# Side-chain changes in a minibinder against the thioesterase THEM4

The target was acyl-coenzyme A thioesterase THEM4 from Actinomycetes: MTGPDGHPDPPPRDLDGAPGNALPPHSSQCMGCGPDNSAGLAMQVRREGDDVVCEQTFDARQVGAPGLVHGGAVAAACDDLFGFVLYLVAEPAVTRTLEVGYRRPVRLGVAHHIRARLERRDGRKLHLVAEGTDPDGVVCFEARAVFVIVALEHFTRYGPARFEYLFGPAPTSEGSAGLADDQETTA

The starting binder was a helical protein of 94 residues: MVEEFKKRLKEIAKKAKTPDEFIKLLGEDMSDIKLLIEIIRKMNKKEKTALRKFFIKADYFLKLFAKMENLSEESKKEIEKILKKIEELEKYFQ

Folding the sequences together gives this model.
């Protein structure tokens, strides 16, 4: 790669020529992709055209049955990967449904290639699909989700929307301290 | 130069309490595009990757902010300027 004091020569395309190739984590403490969450999955996600992709190796912290990944950890990875599609569509949205089909065992210590995309948009509903394959290309799991586009103000109701949280490290205790003022509570 | 710029970006995240404030502060730090180009050219690979990720996230949130009903007209105009600058800076991450 060209150095930081590069001349007019462009750097190699595999790092800087593909907009959105490496995508930023949702927050420093995100359970799926946060680099500062020691209990999280530490997912590293990149863009490939209309898709978002992640190579994920689950470790013993996500154990379910011996040697196997907990199904909930797979679901969390899929949900977080769907969240990266939002960078591509430029909409604020929340998960309404998440459905995961477990086809083959998901093994601890084995890299799984997870690919997700927007399948269709139906008004405020974003229909998302994902597939996880092992190193032999065998489909181990599939996922579908419906995300619902919401007003950005939705996220300020349940805690302060601090820009440090979004663009830098956020203290976990301070990030969770706010009380929700939810006028949408039904009787 | 690079380290001071990185520090200012982190301080924006700590100082801003509203979208209008974030937009104003970011716009001020990006006001001199020639200086930004010089800064990017001096960055190593890791620093360029980090800054590119910041701009991707900023681009996303600025587009979301522009849709907000209560965003000031001054801020909407500033968003347009910042998004254009992010687009112009893209070729210097090559």
């Amino acid at each position: 790669m060209t150095g930081p004091d590069g001349h007019p020569d462009p750097p190699p395309r595999d790092l800087d020529g593909a907009p959105g190739n490496a995508l930023p984590p949702h927050s420093s403490q995100c359970m799926g992709c946060g680099p500062d969450n020691s209990a999280g999955l530490a997912m590293q996600v990149r863009r490939e055209g209309d898709d978002v992709v992640c190579e994920q190796t689950f470790d013993a912290r996500q154990v379910g049955a011996p040697g196997l990944v907990h199904g909930g950890a797979v679901a969390a990875a899929c949900d977080d990967l769907f969240g990266f599609v939002l960078y591509l569509v430029a909409e604020p949205a929340v998960t309404r449904t998440l459905e995961v089909g477990y086809r083959r065992p998901v093994r601890l210590g084995v890299a799984h290639h997870i690919r997700a995309r927007l399948e269709r948009r139906d008004g405020r509903k974003l229909h998302l699909v994902a597939e996880g394959t092992d190193p032999d290309g065998v489909v181990c799991f599939e996922a579908r989700a419906v995300f619902v586009i919401v007003a950005l103000e939705h996220f300020t109701r349940y805690g302060p929307a601090r820009f440090e949280y979004l663009f830098g490290p956020a203290p976990t205790s301070e990030g969770s301290a706010g009380l929700a003022d939810d006028q949408e509570t039904t009787a | 130069m690079v380290e001071e710029f990185k520090k200012r970006l982190k301080e924006i995240a700590k100082k801003a309490k509203t979208p209008d404030e974030f937009i104003k502060l970011l716009g001020e730090d990006m006001s001199d595009i020639k200086l930004l180009i010089e800064i990017i050219r001096k960055m190593n690979k890791k620093e360029k990757t980090a800054l590119r990720k910041f701009f991707i996230k900023a681009d996303y949130f600025l587009k979301l902010f522009a849709k907000m009903e209560n965003l000031s007209e001054e801020s909407k105009k500033e968003i347009e300027k910042i998004l254009k600058k992010i687009e112009e800076l893209e070729k210097y991450f090559q």

The site combined a proline-rich loop (target Leu23 to His26), a helix end and adjoining loop (Leu86 to Pro92), and a hydrophobic patch (Leu152, Phe163, Leu166 and Phe167). The binder's fourth helix supplied most contacts, helped by its first and second.

All structures and effects on binding described here were computed, not measured in a laboratory. Each mutant was built from and compared with the best design so far, called the reference.

## I40R + K53Q + Y60F

Predicted affinity fell sharply with I40R + K53Q + Y60F. Binder Tyr60, in helix 4, had packed against target Leu86, Tyr87, Ala90 and Glu91 and hydrogen-bonded to the Glu91 backbone. Phenylalanine, lacking the hydroxyl, lost Glu91 altogether. Binder Gln53 kept target Pro24 but lost Leu23, while position 40 made no steady contact either way. The pose shifted, and binder Lys57 lost its bond to the target Leu166 backbone. The missing hydroxyl was a plausible cause, though it was not tested alone.

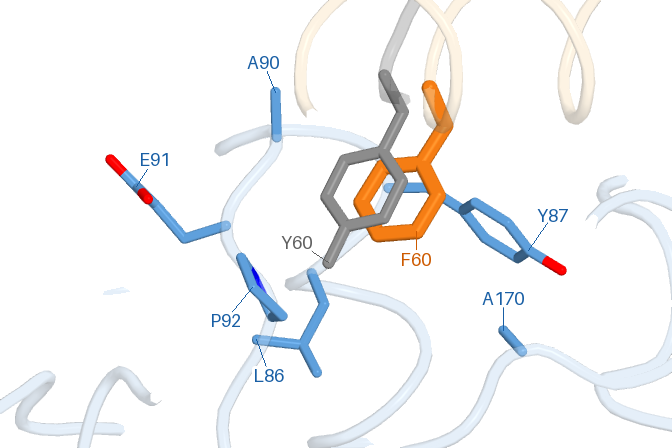
Y60F beside target Leu86, Tyr87, Ala90 and Glu91, with the old side chain gray, the new one orange and target residues blue. These views use one predicted model apiece and draw its polar contacts as dashes; the text counts only contacts that most of the models share.

## K17V + F22I + Y60L

K17V + F22I + Y60L was predicted to bind far worse, and no reliable pose emerged. Binder Phe22, in helix 2, had rested against target Phe163 and Phe167, whereas loop residue Lys17 only grazed Phe163. Removing the rings at binder positions 22 and 60 probably left gaps that smaller aliphatic side chains could not fill.

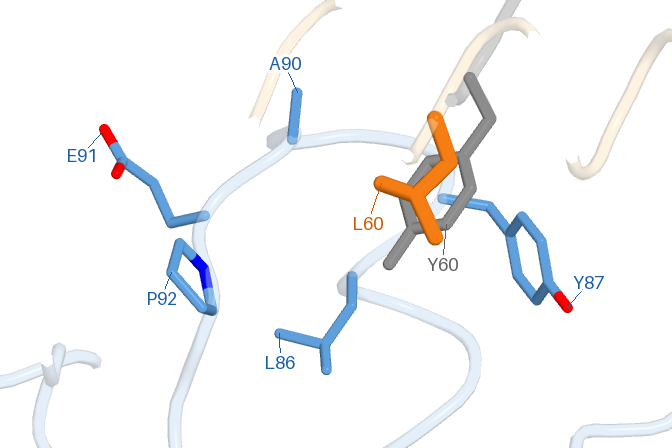
Y60L with target Leu86, Tyr87, Ala90 and Glu91.

## K57M

On its own, K57M was predicted to weaken binding greatly, leaving the binder without a credible placement. Binder Lys57, in helix 4, had packed against target Pro24, Leu166 and Phe167 while hydrogen-bonding to the backbones of Pro25, His26 and Leu166. Methionine offers a similar flexible chain but no ammonium group to donate bonds to carbonyl oxygens. This suggested that the lysine's tip tied separate stretches of the target to the binder.

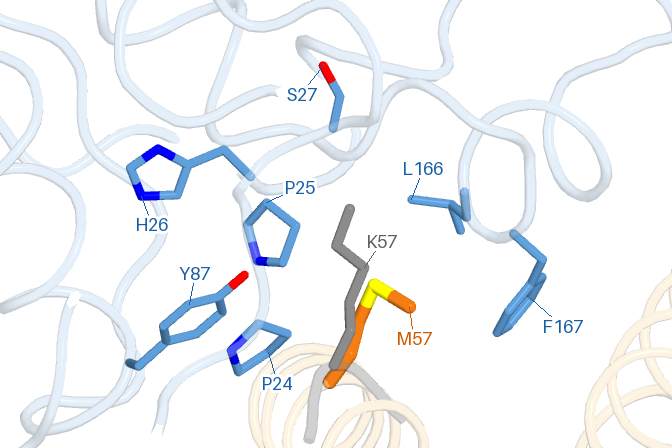
K57M among target Pro24, Pro25, His26, Leu166 and Phe167.

## I40V + Y60L + F65W

The calculation strongly disfavored I40V + Y60L + F65W and could not settle on a pose. Binder Ile40, in helix 3, had no steady target contact, but Phe65, in helix 4, had touched target Leu152 and Phe163. Tryptophan may have crowded that patch, although losing binder Tyr60 again could have been enough.

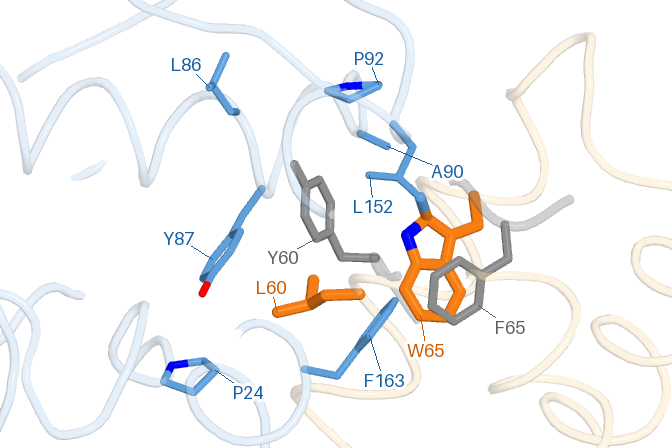
Y60L and F65W near target Tyr87, Ala90, Leu152 and Phe163.

## F54Y + K67Y + E90T

F54Y + K67Y + E90T was also predicted to bind much worse, with no dependable complex. In helix 4, binder Lys67 had formed a salt bridge with target Glu91 and a hydrogen bond to the Ala90 backbone. Tyrosine could not supply that charge. F54Y added a polar hydroxyl to a ring lying against target Phe167, so either change might have hurt. Binder Glu90 had no steady partner.

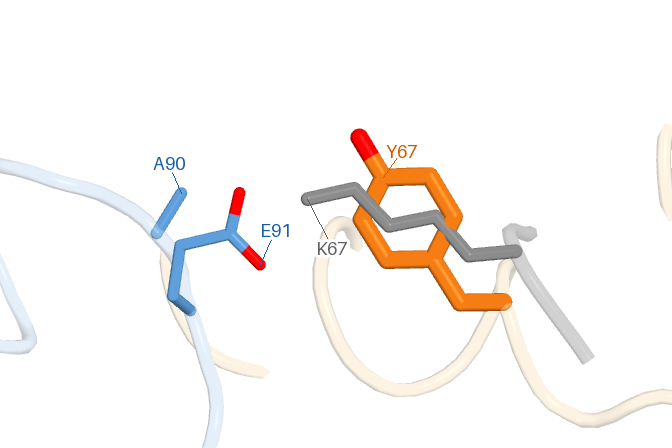
K67Y, laid onto the earlier design's pose, beside target Ala90 and Glu91.

## R52S

Predicted affinity rose with R52S. Binder Arg52, in helix 4, had only brushed target Pro19 and Gly20, whereas serine hydrogen-bonded to the Pro19 backbone. The pose shifted, bringing binder Lys48 and Thr49 against the same proline. A short polar side chain apparently let the helix approach more closely than a long arginine did. This mutant became the reference.

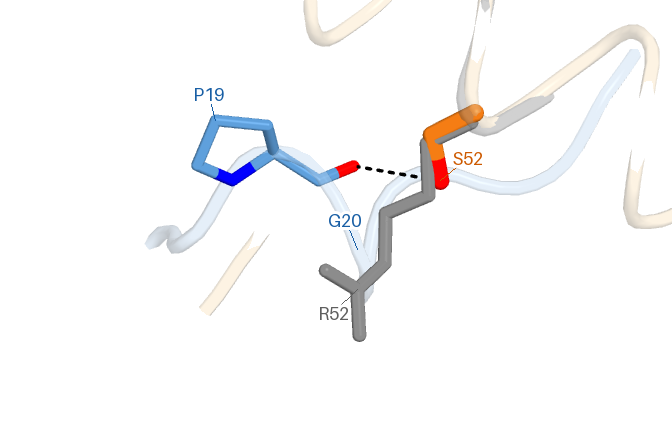
R52S beside target Pro19 and Gly20, with the old binder laid onto the new pose.

## K6E

K6E was predicted to weaken binding substantially. Binder Lys6, in helix 1, had touched target Thr172, but glutamate found no steady partner. As the pose moved, binder Lys14 lost target Glu164, and binder Lys48 and Thr49 lost target Pro19. The reversed charge may have been repelled by this acidic region of the target, although no lost salt bridge supported an electrostatic explanation.

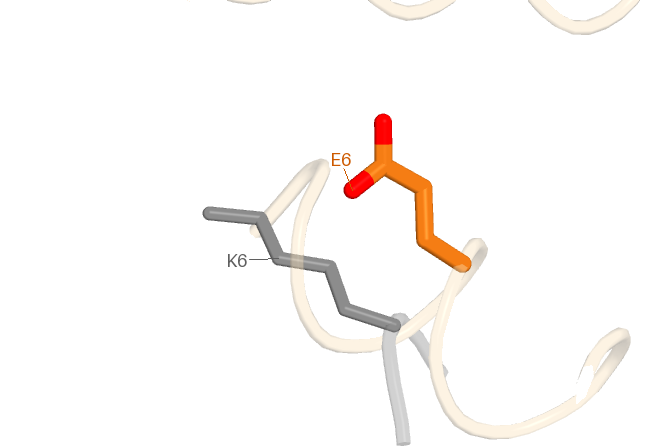
K6E, with the old binder laid onto the new pose and no target residue close enough to draw.

## K14I + L51V + K57V

Predicted affinity dropped steeply for K14I + L51V + K57V, whose pose was unreliable. Binder Lys14 had lain against target Glu164, and binder Leu51 had scarcely reached target Pro171. Valine at binder position 57 lacked both the reach and the donor group of lysine, which probably sufficed to explain the result, given K57M.

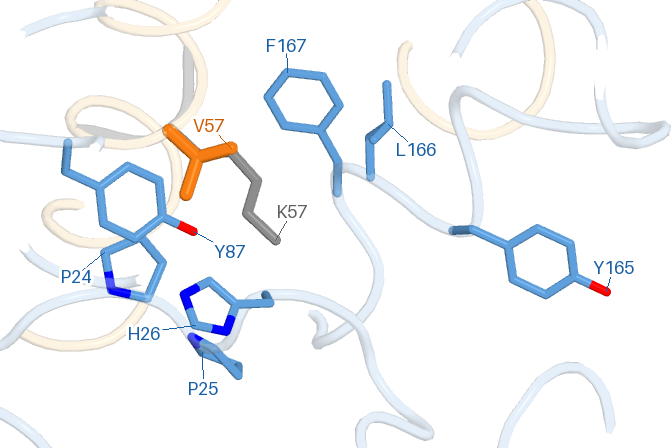
K57V among target Pro24, Pro25, His26, Leu166 and Phe167.

## K48F + K53V + K57I

K48F + K53V + K57I was heavily disfavored by the calculation, again without a trustworthy pose. Binder Lys48 had contacted target Pro19, and binder Lys53 had run along target Ala22, Leu23 and Pro24. Those changes could not be judged separately, because isoleucine at position 57 also removed the lysine's backbone hydrogen bonds.

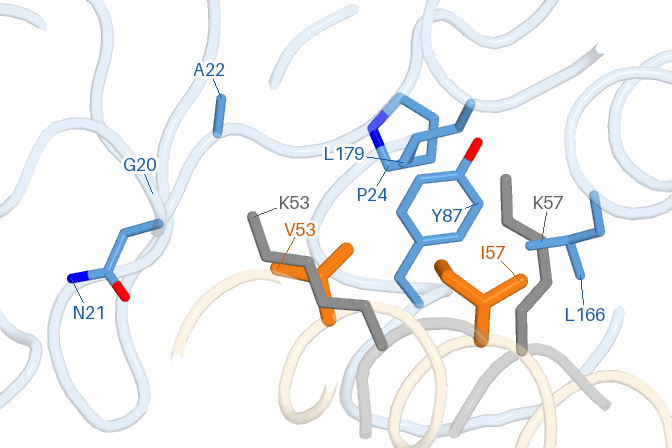
K57I and K53V near target Ala22, Pro24, Tyr87 and Leu166.

## K48V + I56L + E69D

K48V + I56L + E69D was predicted to bind far worse. Yet binder Val48 still touched target Pro19, and binder Leu56 kept the isoleucine's contacts with target Leu23, Pro24 and Tyr87. Binder loop position 69 had no steady partner before or after, and binder Lys45 gained contact with target Pro19. The contacts did not explain the decline.

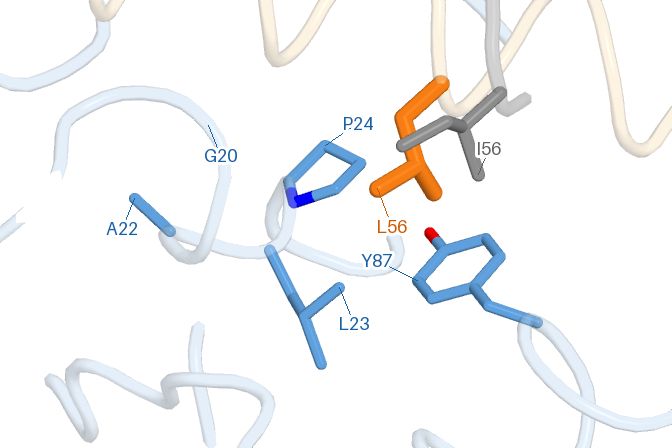
I56L beside target Leu23, Pro24 and Tyr87.

## P19F + K48I + F54Y

With P19F + K48I + F54Y, predicted affinity fell a long way. The binder's own Pro19, in helix 2, had hardly met target Phe163, while phenylalanine reached Phe155, Gly159 and Phe163. Binder Ile48 and Tyr54 retained target Pro19 and Phe167, respectively. However, the pose shifted, separating binder Lys14, Ala16 and Thr49 from the target. The new ring may have gained its contacts at the expense of the wider fit.

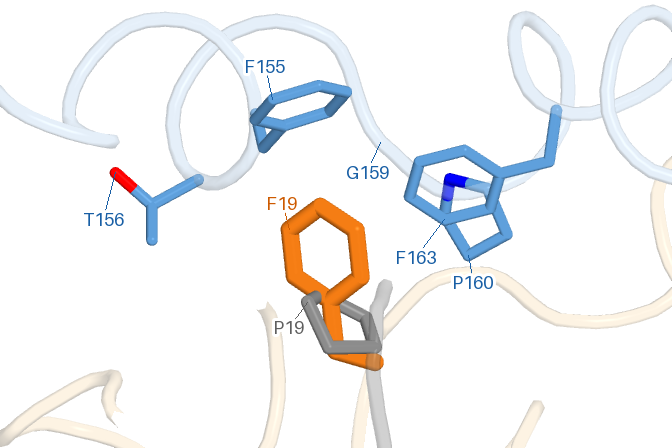
Binder P19F near target Phe155, Gly159 and Phe163, with the old binder laid onto the new pose.

## K10Y

K10Y left predicted affinity essentially unchanged. Both lysine and tyrosine at this helix 1 position rested on target Ala170, so the ring apparently added little. Binder Lys45 gained target Pro19, while binder Met68 lost target Leu152. The reference kept Lys10.

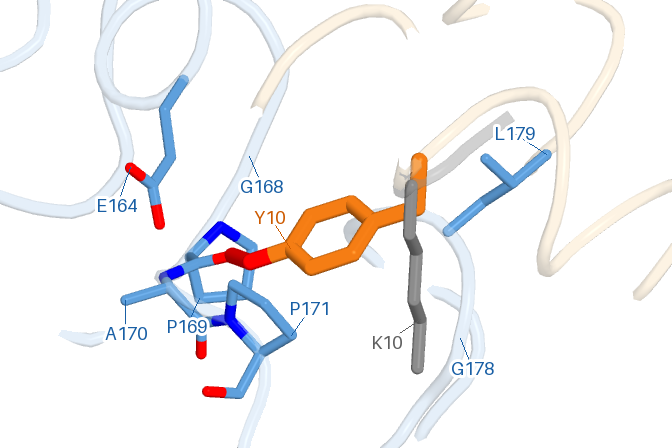
K10Y beside target Pro169, Ala170 and Pro171.

## T18M + K63V + K67A

T18M + K63V + K67A was predicted to weaken binding severely and yielded no convincing pose. Binder Thr18, in a loop, had only skimmed target Phe163, and binder Lys63 had packed against target Ala90. Like tyrosine earlier, alanine at binder position 67 could not form the salt bridge to target Glu91. That shared loss was suggestive, but neither mutant isolated it.

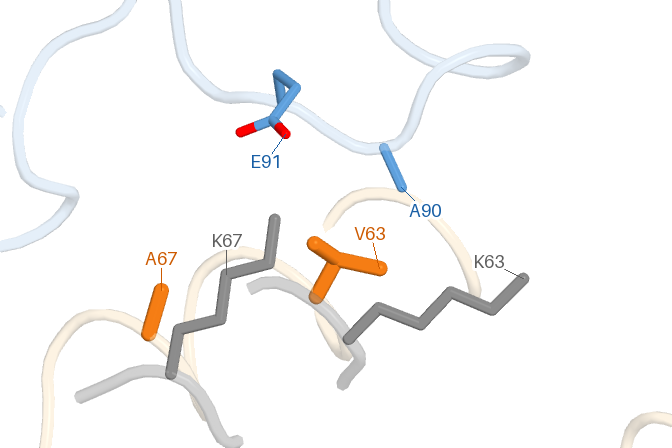
K63V and K67A, laid onto the earlier design's pose, beside target Ala90 and Glu91.

## I56V

The calculation rated I56V about level with the reference. The shorter binder side chain kept target Pro24 and Tyr87 but lost Leu23, and binder Met68 again left target Leu152. Those lost contacts therefore seemed dispensable here. Ile56 was retained.

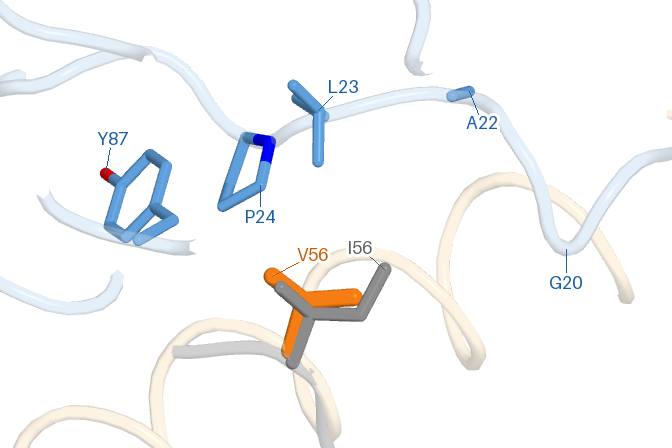
I56V beside target Leu23, Pro24 and Tyr87.

## E11K + L51E + K53Y

The calculation strongly disfavored E11K + L51E + K53Y and found no reliable placement. Binder Glu11 had no steady target contact. L51E put a charge at a hydrophobic position near target Pro171, and K53Y set a rigid ring where lysine had followed target Ala22 to Pro24. Either could have disturbed the fit.

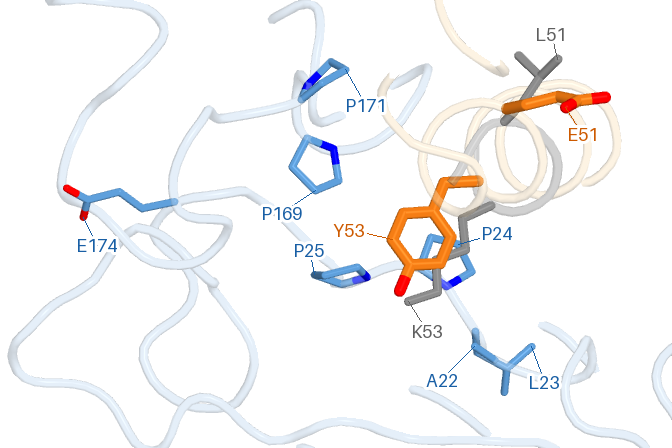
K53Y and L51E near target Ala22, Leu23, Pro24 and Pro171.

## A13T + K34E + K53Q

A13T + K34E + K53Q was predicted to strengthen binding. In helix 1, binder Ala13 had packed against target Glu164. Threonine packed against Phe167 instead and restored a backbone-to-backbone hydrogen bond with Glu164 seen in the starting design. Binder Gln53 kept target Ala22, Leu23 and Pro24 and added a bond to the Leu23 backbone, a partner well suited to an amide. Position 34, in helix 3, made no steady contact either way.

K53Q had not formed this bond in the first mutant, so its value may have depended on the surrounding residues and pose. No single change could be credited, and all three were carried forward.

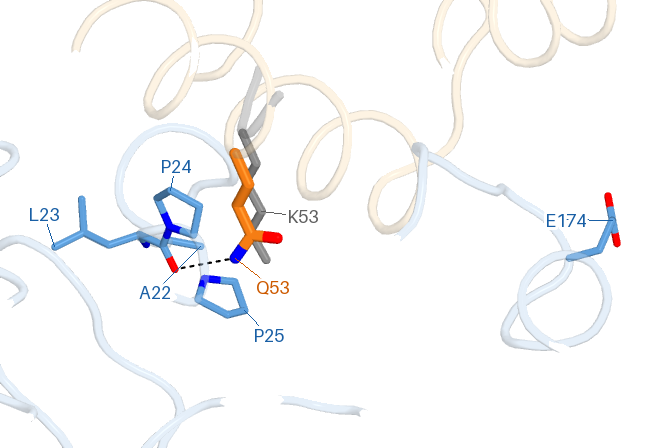
K53Q beside target Ala22, Leu23 and Pro24.

## The resulting design

The best design carried A13T + K34E + R52S + K53Q: MVEEFKKRLKEITKKAKTPDEFIKLLGEDMSDIELLIEIIRKMNKKEKTALSQFFIKADYFLKLFAKMENLSEESKKEIEKILKKIEELEKYFQ

It was predicted to bind far better than the starting design, with a confidently modelled interface.

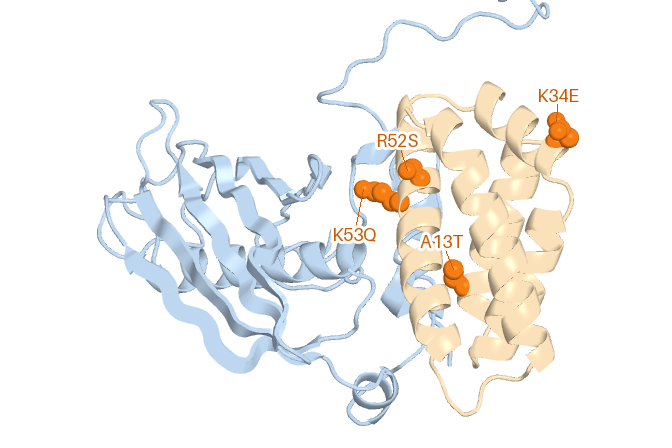
The final complex, with the target pale blue, the binder pale orange and side chains that differ from the start as orange spheres.

## What the target wants from a binder

The predictions favored polar side chains that could reach the target's exposed backbone. The clearest cases were binder Lys57, bridging target Pro25, His26 and Leu166, and a small Ser52 at target Pro19. With less certainty, they favored binder Gln53 at target Leu23, and Tyr60 and Lys67 at target Ala90 and Glu91.

Hydrophobic packing surrounded these bonds. Binder Phe22, Phe54, Phe61 and Phe65, joined by Thr13, covered the target patch around Phe163 and Phe167, though none was tested alone. Binder position 56 accepted isoleucine or valine, and position 10 accepted lysine or tyrosine.

The predictions argued against a hydrophobic replacement for binder Lys57 and against glutamate at position 6. Every mutant that replaced binder Tyr60 or Lys67 also fared poorly, always alongside other changes. Extra hydrophobic bulk brought no predicted gain, whereas both improvements came with new hydrogen bonds to the target's backbone.